Q: The target is Fanconi anemia core complex-associated protein 24-like isoform X1 from Corticium candelabrum, possibly just one domain of it.

Target: MSSARPACSQAVGTKLPAGCVFVNERIRQSEVVRKLQNGLNVSIQDSMGSIDFFTSNSTAVILLSESEVVDKQQYQSRLMKLAQKQNKYRGVALVEKTSLTEQYYGALQKFGVIDCNLVILPVSNATEAAQQLTAMVYQDEHPANNPYRRRHKARPLDSSLLETVQLLPGIGIVKAKALLNRFKSLKGICTASIEDMTRVIGQAGAEQVRAFVSQRMGRYATSAT

Starting minibinder: MSKQKKKIEEIFLRTLQEYDKLIEELQKEIKSGKKPSKESQEELNELRRDYAKVQYDFIMLLN

In silico complex, binder last:
């Protein structure tokens, strides 16, 4: 490896510097990595195992190539390995979605988001993959802008949010609209304080919603006490 | 899994599929050459941010 001599500024396992992405040595010769160097400081690492990129201390990324996407056993194996890291990292899979792989994407997406709890993002080529990774490096650490304030067009999320919030226990259309007006998003509702939620839907409703949101955590966490 | 969580999963997948269509349509418009403008690329970037946020939010709600 021709760059073995340079010490990066940080040892493996330390915090990622701003504007930096860790890249698995296995893929350092890839077109994606060459394109990343235009916008990011690329640090090649030989201790990343099955992970292709780290975009932050808390985000691990893999890139599934066309050949992996067309092979169910192969993409499931890679997604499951990434899912095993989610105790420590938020897992994201970039998936090459092209005319050759399009027919496999739906099944891959369902397996990844439902069975593995991973974020699945399609990319059509190395340029898009690099753009997505760069955006993740710079936006992962910032509070998101409120996308609903900027756009005037209805988005699929707008109707899906109202439909989803109405499925929460004890929540009808009036309370659902009130929750979304106050908290703006599912994340906002899931992270709202019990006091703030009580002001919107009452104490009994707030307790029901909080219990629903935390139900899965309790089940998988087992009784730690 | 609860009945509500299963219904929420169905909404989640449908929402992602709707975003997939919007993103593909915008990409085709940009590639067809009529709108390689900064505004079209910014709209595509916003759709991709929505796409990621939808997944983060629904995963948080379901897990």

How does the binder sit?

A: Its 63 residues form two helices, and any higher residue number here belongs to the target. Helix 1 lies against the target's Val113, Ile114 and the stretch from Pro156 to Leu167. Helix 2 reaches the target's strand from Val119 to Pro122, along with Arg155, Leu186 and Cys190. All structures and outcomes here are computed, and none is measured.

Q: What does T15N/F58I/I59Q do?

A: Computed binding goes down sharply. Asn15 keeps threonine's hydrogen bond to the target's Ser160 but leaves Pro156. Ile58 loses phenylalanine's packing on Thr164 and Leu186, while Gln59 trades packing on Leu118 for hydrogen bonds to Arg90 and the target backbone. Lost packing may outweigh the polar gains, though the three effects cannot be separated.

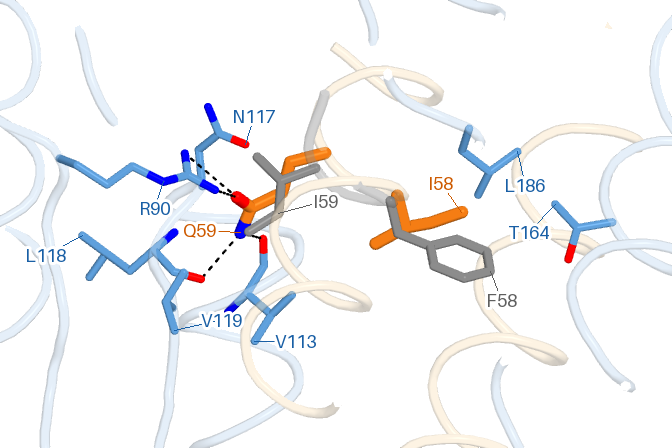
I59Q and F58I near Arg90, Asn117, Thr164 and Leu186, with old side chains gray, new ones orange and target residues blue. Throughout, dashed lines are the polar contacts of just the one model drawn; the text counts only contacts that most of the models share.

Q: And Q4M, near the start of helix 1?

A: This mutant is predicted to bind much more weakly. Gln4 only grazes the target's Leu167 and Phe212, whereas methionine packs against both, plus Leu168 and Pro169. The binder's Leu61 loses Phe212, but the contacts do not explain so large a drop.

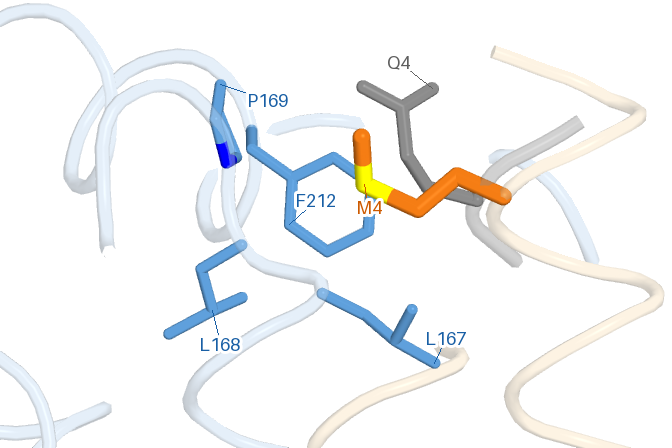
Q4M beside the target's Leu167, Leu168, Pro169 and Phe212.

Q: What about Q55L in helix 2?

A: The modelled interface deteriorates severely. Gln55 packs on the target's Val119 and Ile120 and hydrogen-bonds to the Ile120 backbone. Leucine cannot make that bond and finds no stable partner, which suggests the amide anchors the helix to the strand.

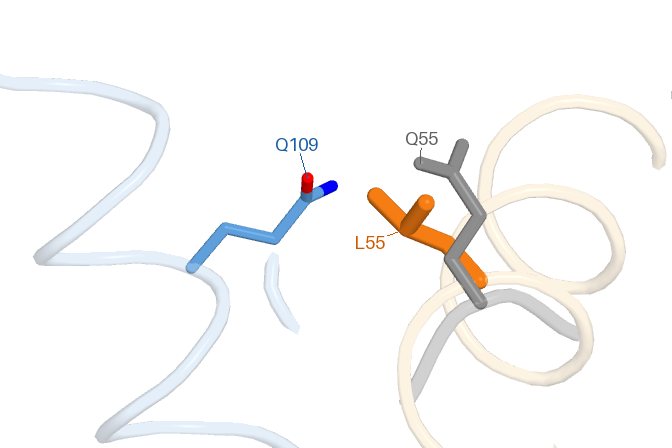
Q55L near the target's Gln109, with the old binder overlaid on the new pose.

Q: How does R14H fare?

A: Computed binding is essentially unchanged. Arg14 in helix 1 forms a salt bridge with the target's Glu163, and the shorter, mostly neutral histidine makes no lasting contact. The bridge appears dispensable, and the starting design remains the running best.

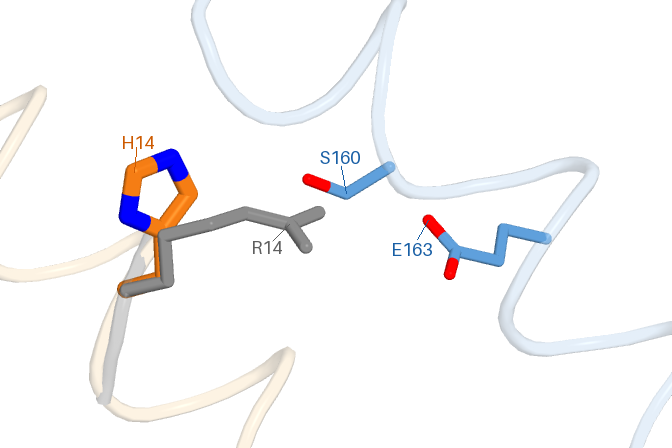
R14H near the target's Ser160 and Glu163.

Q: What happens with L62K, at the end of helix 2?

A: It is predicted to destabilize the complex. Leu62 merely brushes the target's Arg216, while lysine hydrogen-bonds to Asn117 and the Ile114 backbone. However, the binder's Phe58 moves from Thr164 and Leu186 to Val113, so the new bonds may come at the price of better packing.

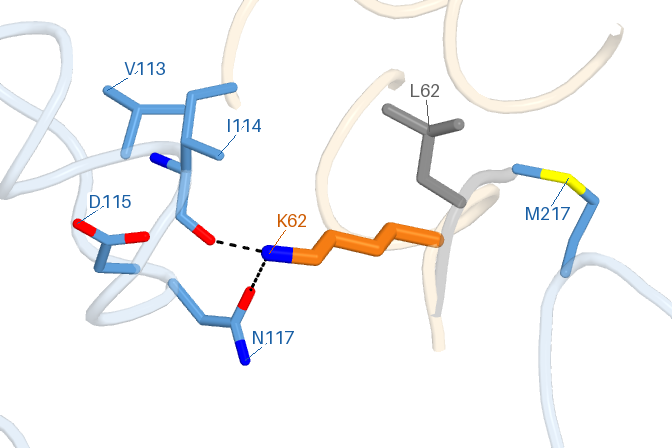
L62K near the target's Val113, Ile114 and Asn117.

Q: And F12L/A52Y/K53A together?

A: The modelled interface improves, and this mutant becomes the running best. Ala52 hardly reaches the target's Leu121, but tyrosine spreads across Val119, Leu121 and Met136. Leu12 keeps Val113 and gives up Ile114. Ala53 meets Tyr148, where lysine had no regular partner, and the binder's Asp57 gains a hydrogen bond to Tyr148. Covering a hydrophobic patch with a ring plausibly helps, but the credit belongs to the set.

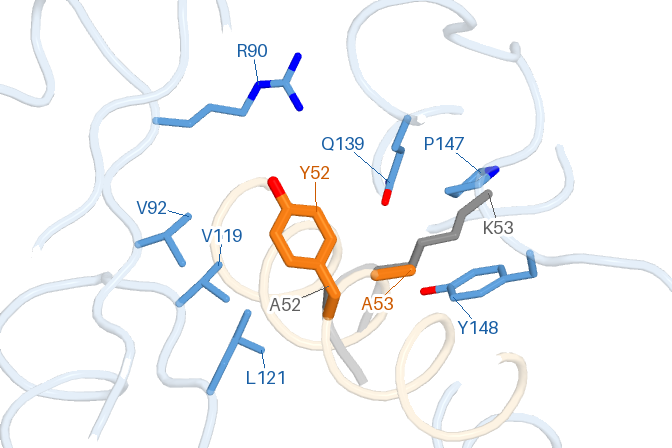
A52Y and K53A near the target's Val119, Leu121 and Tyr148.

Q: On that design, what does L22R/Y52L/D57Y do?

A: By the model, it is far less likely to bind. Arg22 loses leucine's contact with the target's Pro156, and Leu52 retains only Val119. Tyr57 gives up aspartate's hydrogen bonds to Tyr148 and the backbone of Leu186 and Lys187, reaching Thr164 and Cys190 instead. The whole binder shifts, and no single mutation can be blamed.

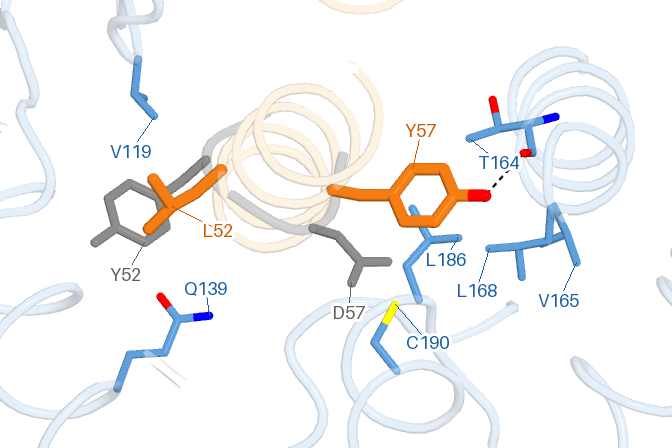
D57Y and Y52L near the target's Val119, Thr164, Leu186 and Cys190.

Q: What about V54K?

A: Computed binding goes down. Val54 in helix 2 sits lightly against the target's Tyr148 and Leu157, while lysine extends to Leu161. The binder's Thr15, Glu18 and Leu22 all lose Pro156, so a long, charged chain here may disturb the seating of helix 1.

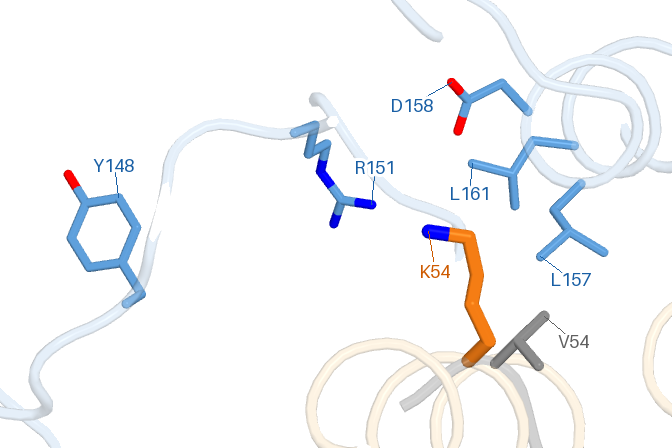
V54K near the target's Tyr148, Leu157 and Leu161.

Q: How does F58L compare?

A: The prediction is for much weaker binding. Phe58 packs on the target's Ser160, Thr164 and Leu186, and leucine keeps only Thr164. The binder's Ala53 and Asp57 also lose Tyr148. Hydrophobicity alone seems insufficient here: the site appears to need the ring's breadth, consistent with isoleucine's earlier loss of contact.

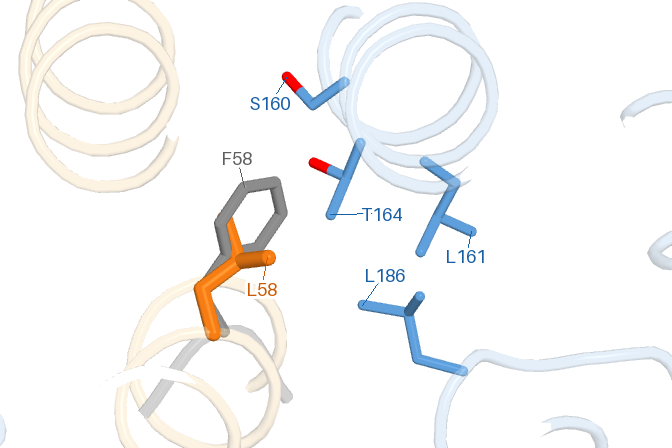
F58L beside the target's Ser160, Thr164 and Leu186.

Q: And T15Y?

A: It is predicted to destabilize the complex greatly. Tyrosine keeps the packing on the target's Pro156 and Ser160 and adds Leu157, but loses the hydrogen bond to Ser160. The binder's Tyr19 also leaves Leu157. Since asparagine kept the bond but lost Pro156, threonine may suit this spot by providing both in little space.

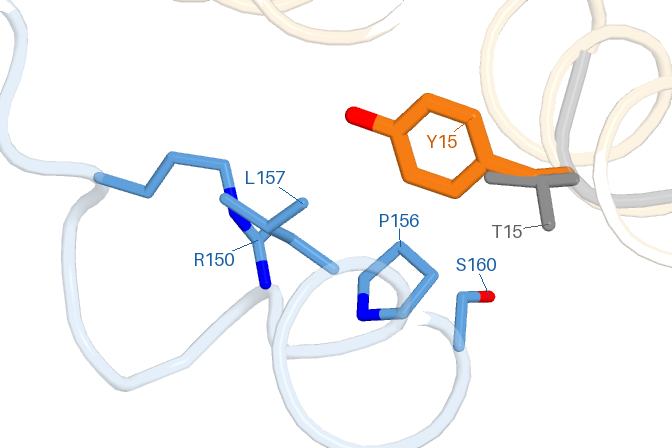
T15Y beside the target's Pro156, Leu157 and Ser160.

Q: What does D20L do in helix 1?

A: This mutant is predicted to bind more tightly and takes over as the running best. Asp20 only skims the target's Lys97, Tyr105, Gln109 and Pro122, while leucine packs against Tyr105. A nonpolar side chain probably suits that aromatic ring better than a carboxylate, which is costly to shield from water.

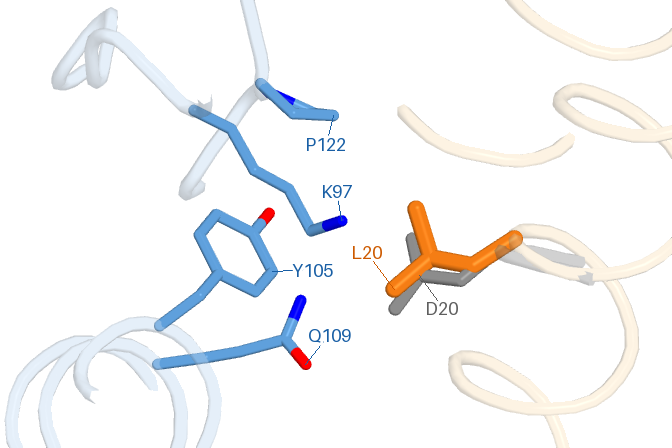
D20L near the target's Lys97, Tyr105, Gln109 and Pro122.

Q: With Leu20 in place, what about R49Q?

A: The modelled interface holds about level, and the running best stays. Arg49 in helix 2 lies against the target's Arg149, a like charge, and glutamine replaces that pairing with a hydrogen bond. The chemistry looks friendlier, but the contact seems to matter little.

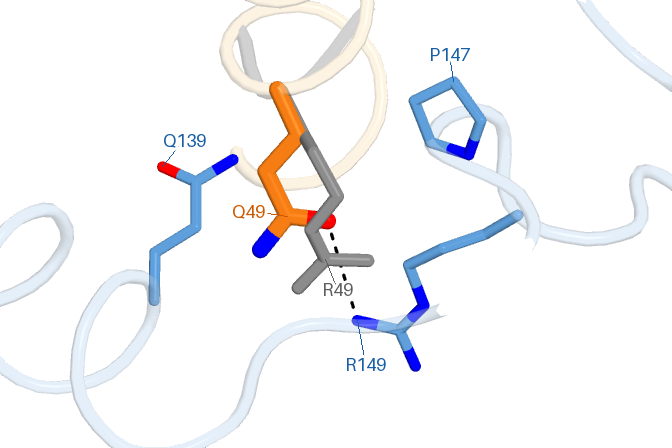
R49Q near the target's Gln139, Pro147 and Arg149.

Q: And I11M/L20A/L47F?

A: The model makes this mutant far less likely to bind. Beforehand, Ile11 packs on the target's Ser160 and Glu163, Leu20 on Tyr105, and Leu47 on Arg155. Afterwards the binder cannot be placed reliably, so its new contacts are unknown. Alanine removes the helpful leucine, but either of the other mutations could contribute too.

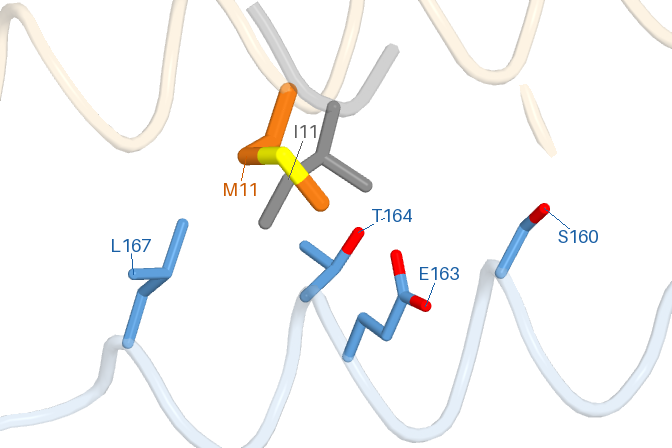
I11M near the target's Ser160, Glu163, Thr164 and Leu167.

Q: What happens with L13E?

A: Computed binding falls. Leu13 in helix 1 rests on the target's Lys110 and Ile114. Glutamate still touches Lys110, without forming a salt bridge, and loses Ile114, while the binder's Leu12 slips off Val113. This surface seems to prefer nonpolar packing despite its lysine.

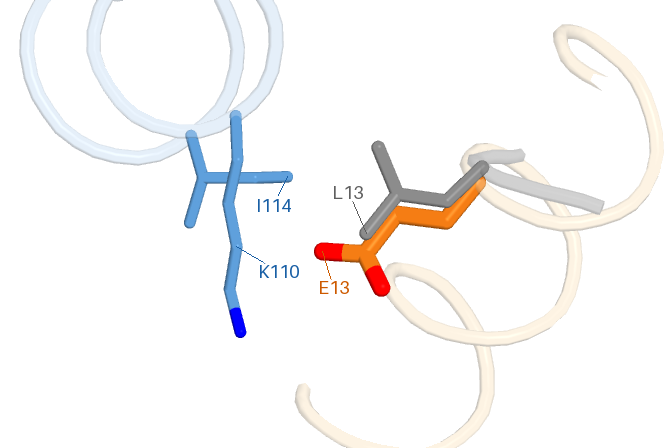
L13E beside the target's Lys110 and Ile114.

Q: How does Y56V fare?

A: It is predicted to stabilize the complex, making it the new running best. Both tyrosine and valine pack on the target's Arg90. With the smaller residue, the binder's Tyr52, one turn away, also reaches Arg90, while Val54 gains Leu157 and Ile8 gains Leu167. Less bulk may let the neighbours settle more closely.

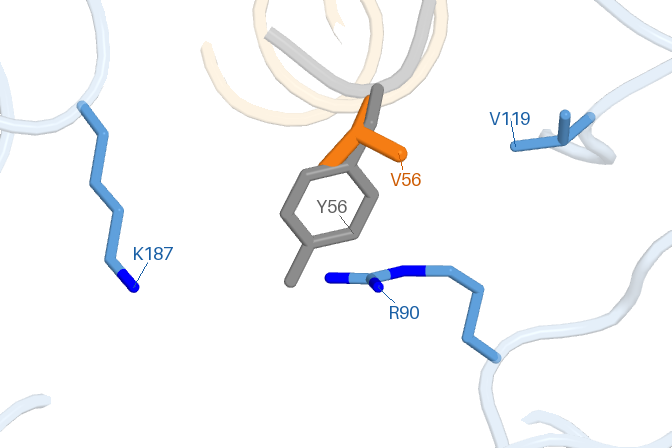
Y56V near the target's Arg90, Val119 and Lys187.

Q: From there, what does Y52E do?

A: The modelled interface deteriorates. Tyr52 spans the target's Arg90, Val92, Val119, Leu121 and Met136, whereas glutamate keeps only Leu121 and forms no salt bridge with Arg90. The binder's Val56 loses Arg90 too. This largely hydrophobic patch appears to favor a broad ring, as the narrower reach of alanine and leucine also suggests.

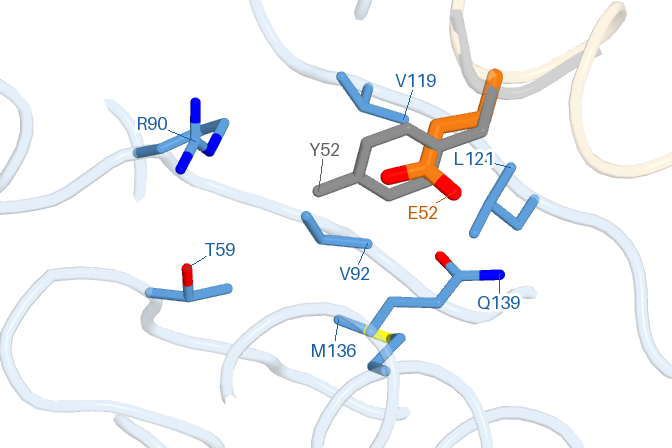
Y52E near the target's Arg90, Val92, Val119, Leu121 and Met136.

Q: And E42K/R49M/F58I?

A: The mutant is predicted to bind more weakly. Position 42 has no persistent target contact with either charge, and Met49 packs on the target's Gln139, which arginine scarcely touched. Ile58 leaves Thr164 and Leu186 for Val113. Given the F58L result, losing the ring is the likeliest cause, though this mutant does not isolate it.

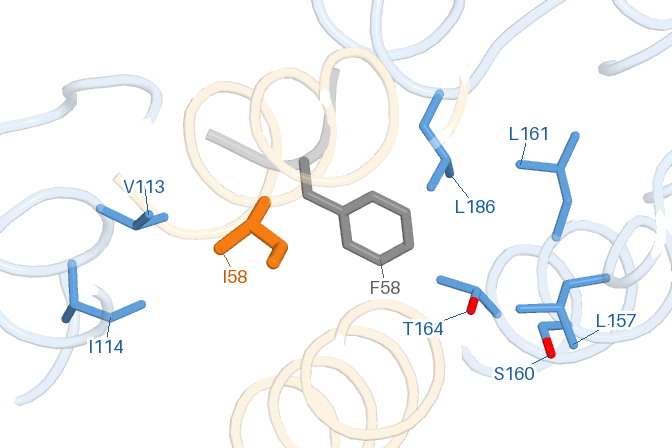
F58I near the target's Val113, Thr164 and Leu186.

Q: Which design is best overall?

A: The one carrying F12L/D20L/A52Y/K53A/Y56V. It is predicted to bind much more tightly than the starting design, and its interface is modelled with confidence.

Final sequence: MSKQKKKIEEILLRTLQEYLKLIEELQKEIKSGKKPSKESQEELNELRRDYYAVQVDFIMLLN

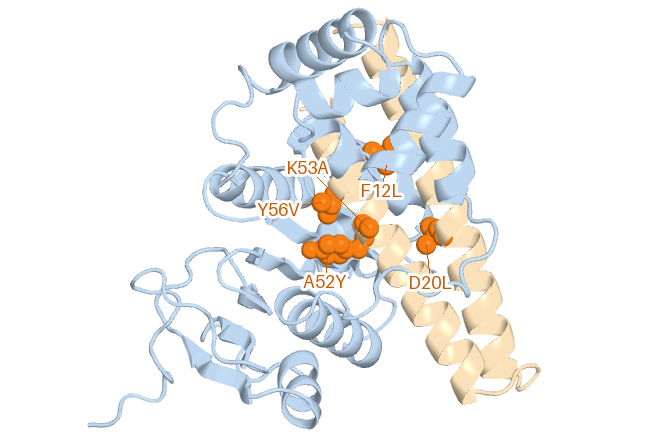
The whole final complex, with the target pale blue, the binder pale orange and the side chains that differ from the start as orange spheres.

Q: What does this target want from a binder?

A: On helix 2, the predictions favor Phe58 against the target's Thr164 and Leu186, Tyr52 across the patch around Val119 and Leu121, and Gln55 hydrogen-bonded to the Ile120 backbone. Valine does better than tyrosine at binder position 56 and better than lysine at 54.

On helix 1, they favor a compact Thr15 that both packs on the target's Pro156 and bonds to Ser160, with nonpolar Leu13 against Ile114 and Leu20 against Tyr105. Binder positions 14 and 49 tolerate losing their arginines.

They argue against shrinking the ring at binder position 58, removing the amide at 55, adding a ring at 15, putting methionine at 4, or placing glutamate at 13 or 52 or lysine at 54 or 62. An added contact is no guarantee of better predicted binding, especially when existing packing is lost with it.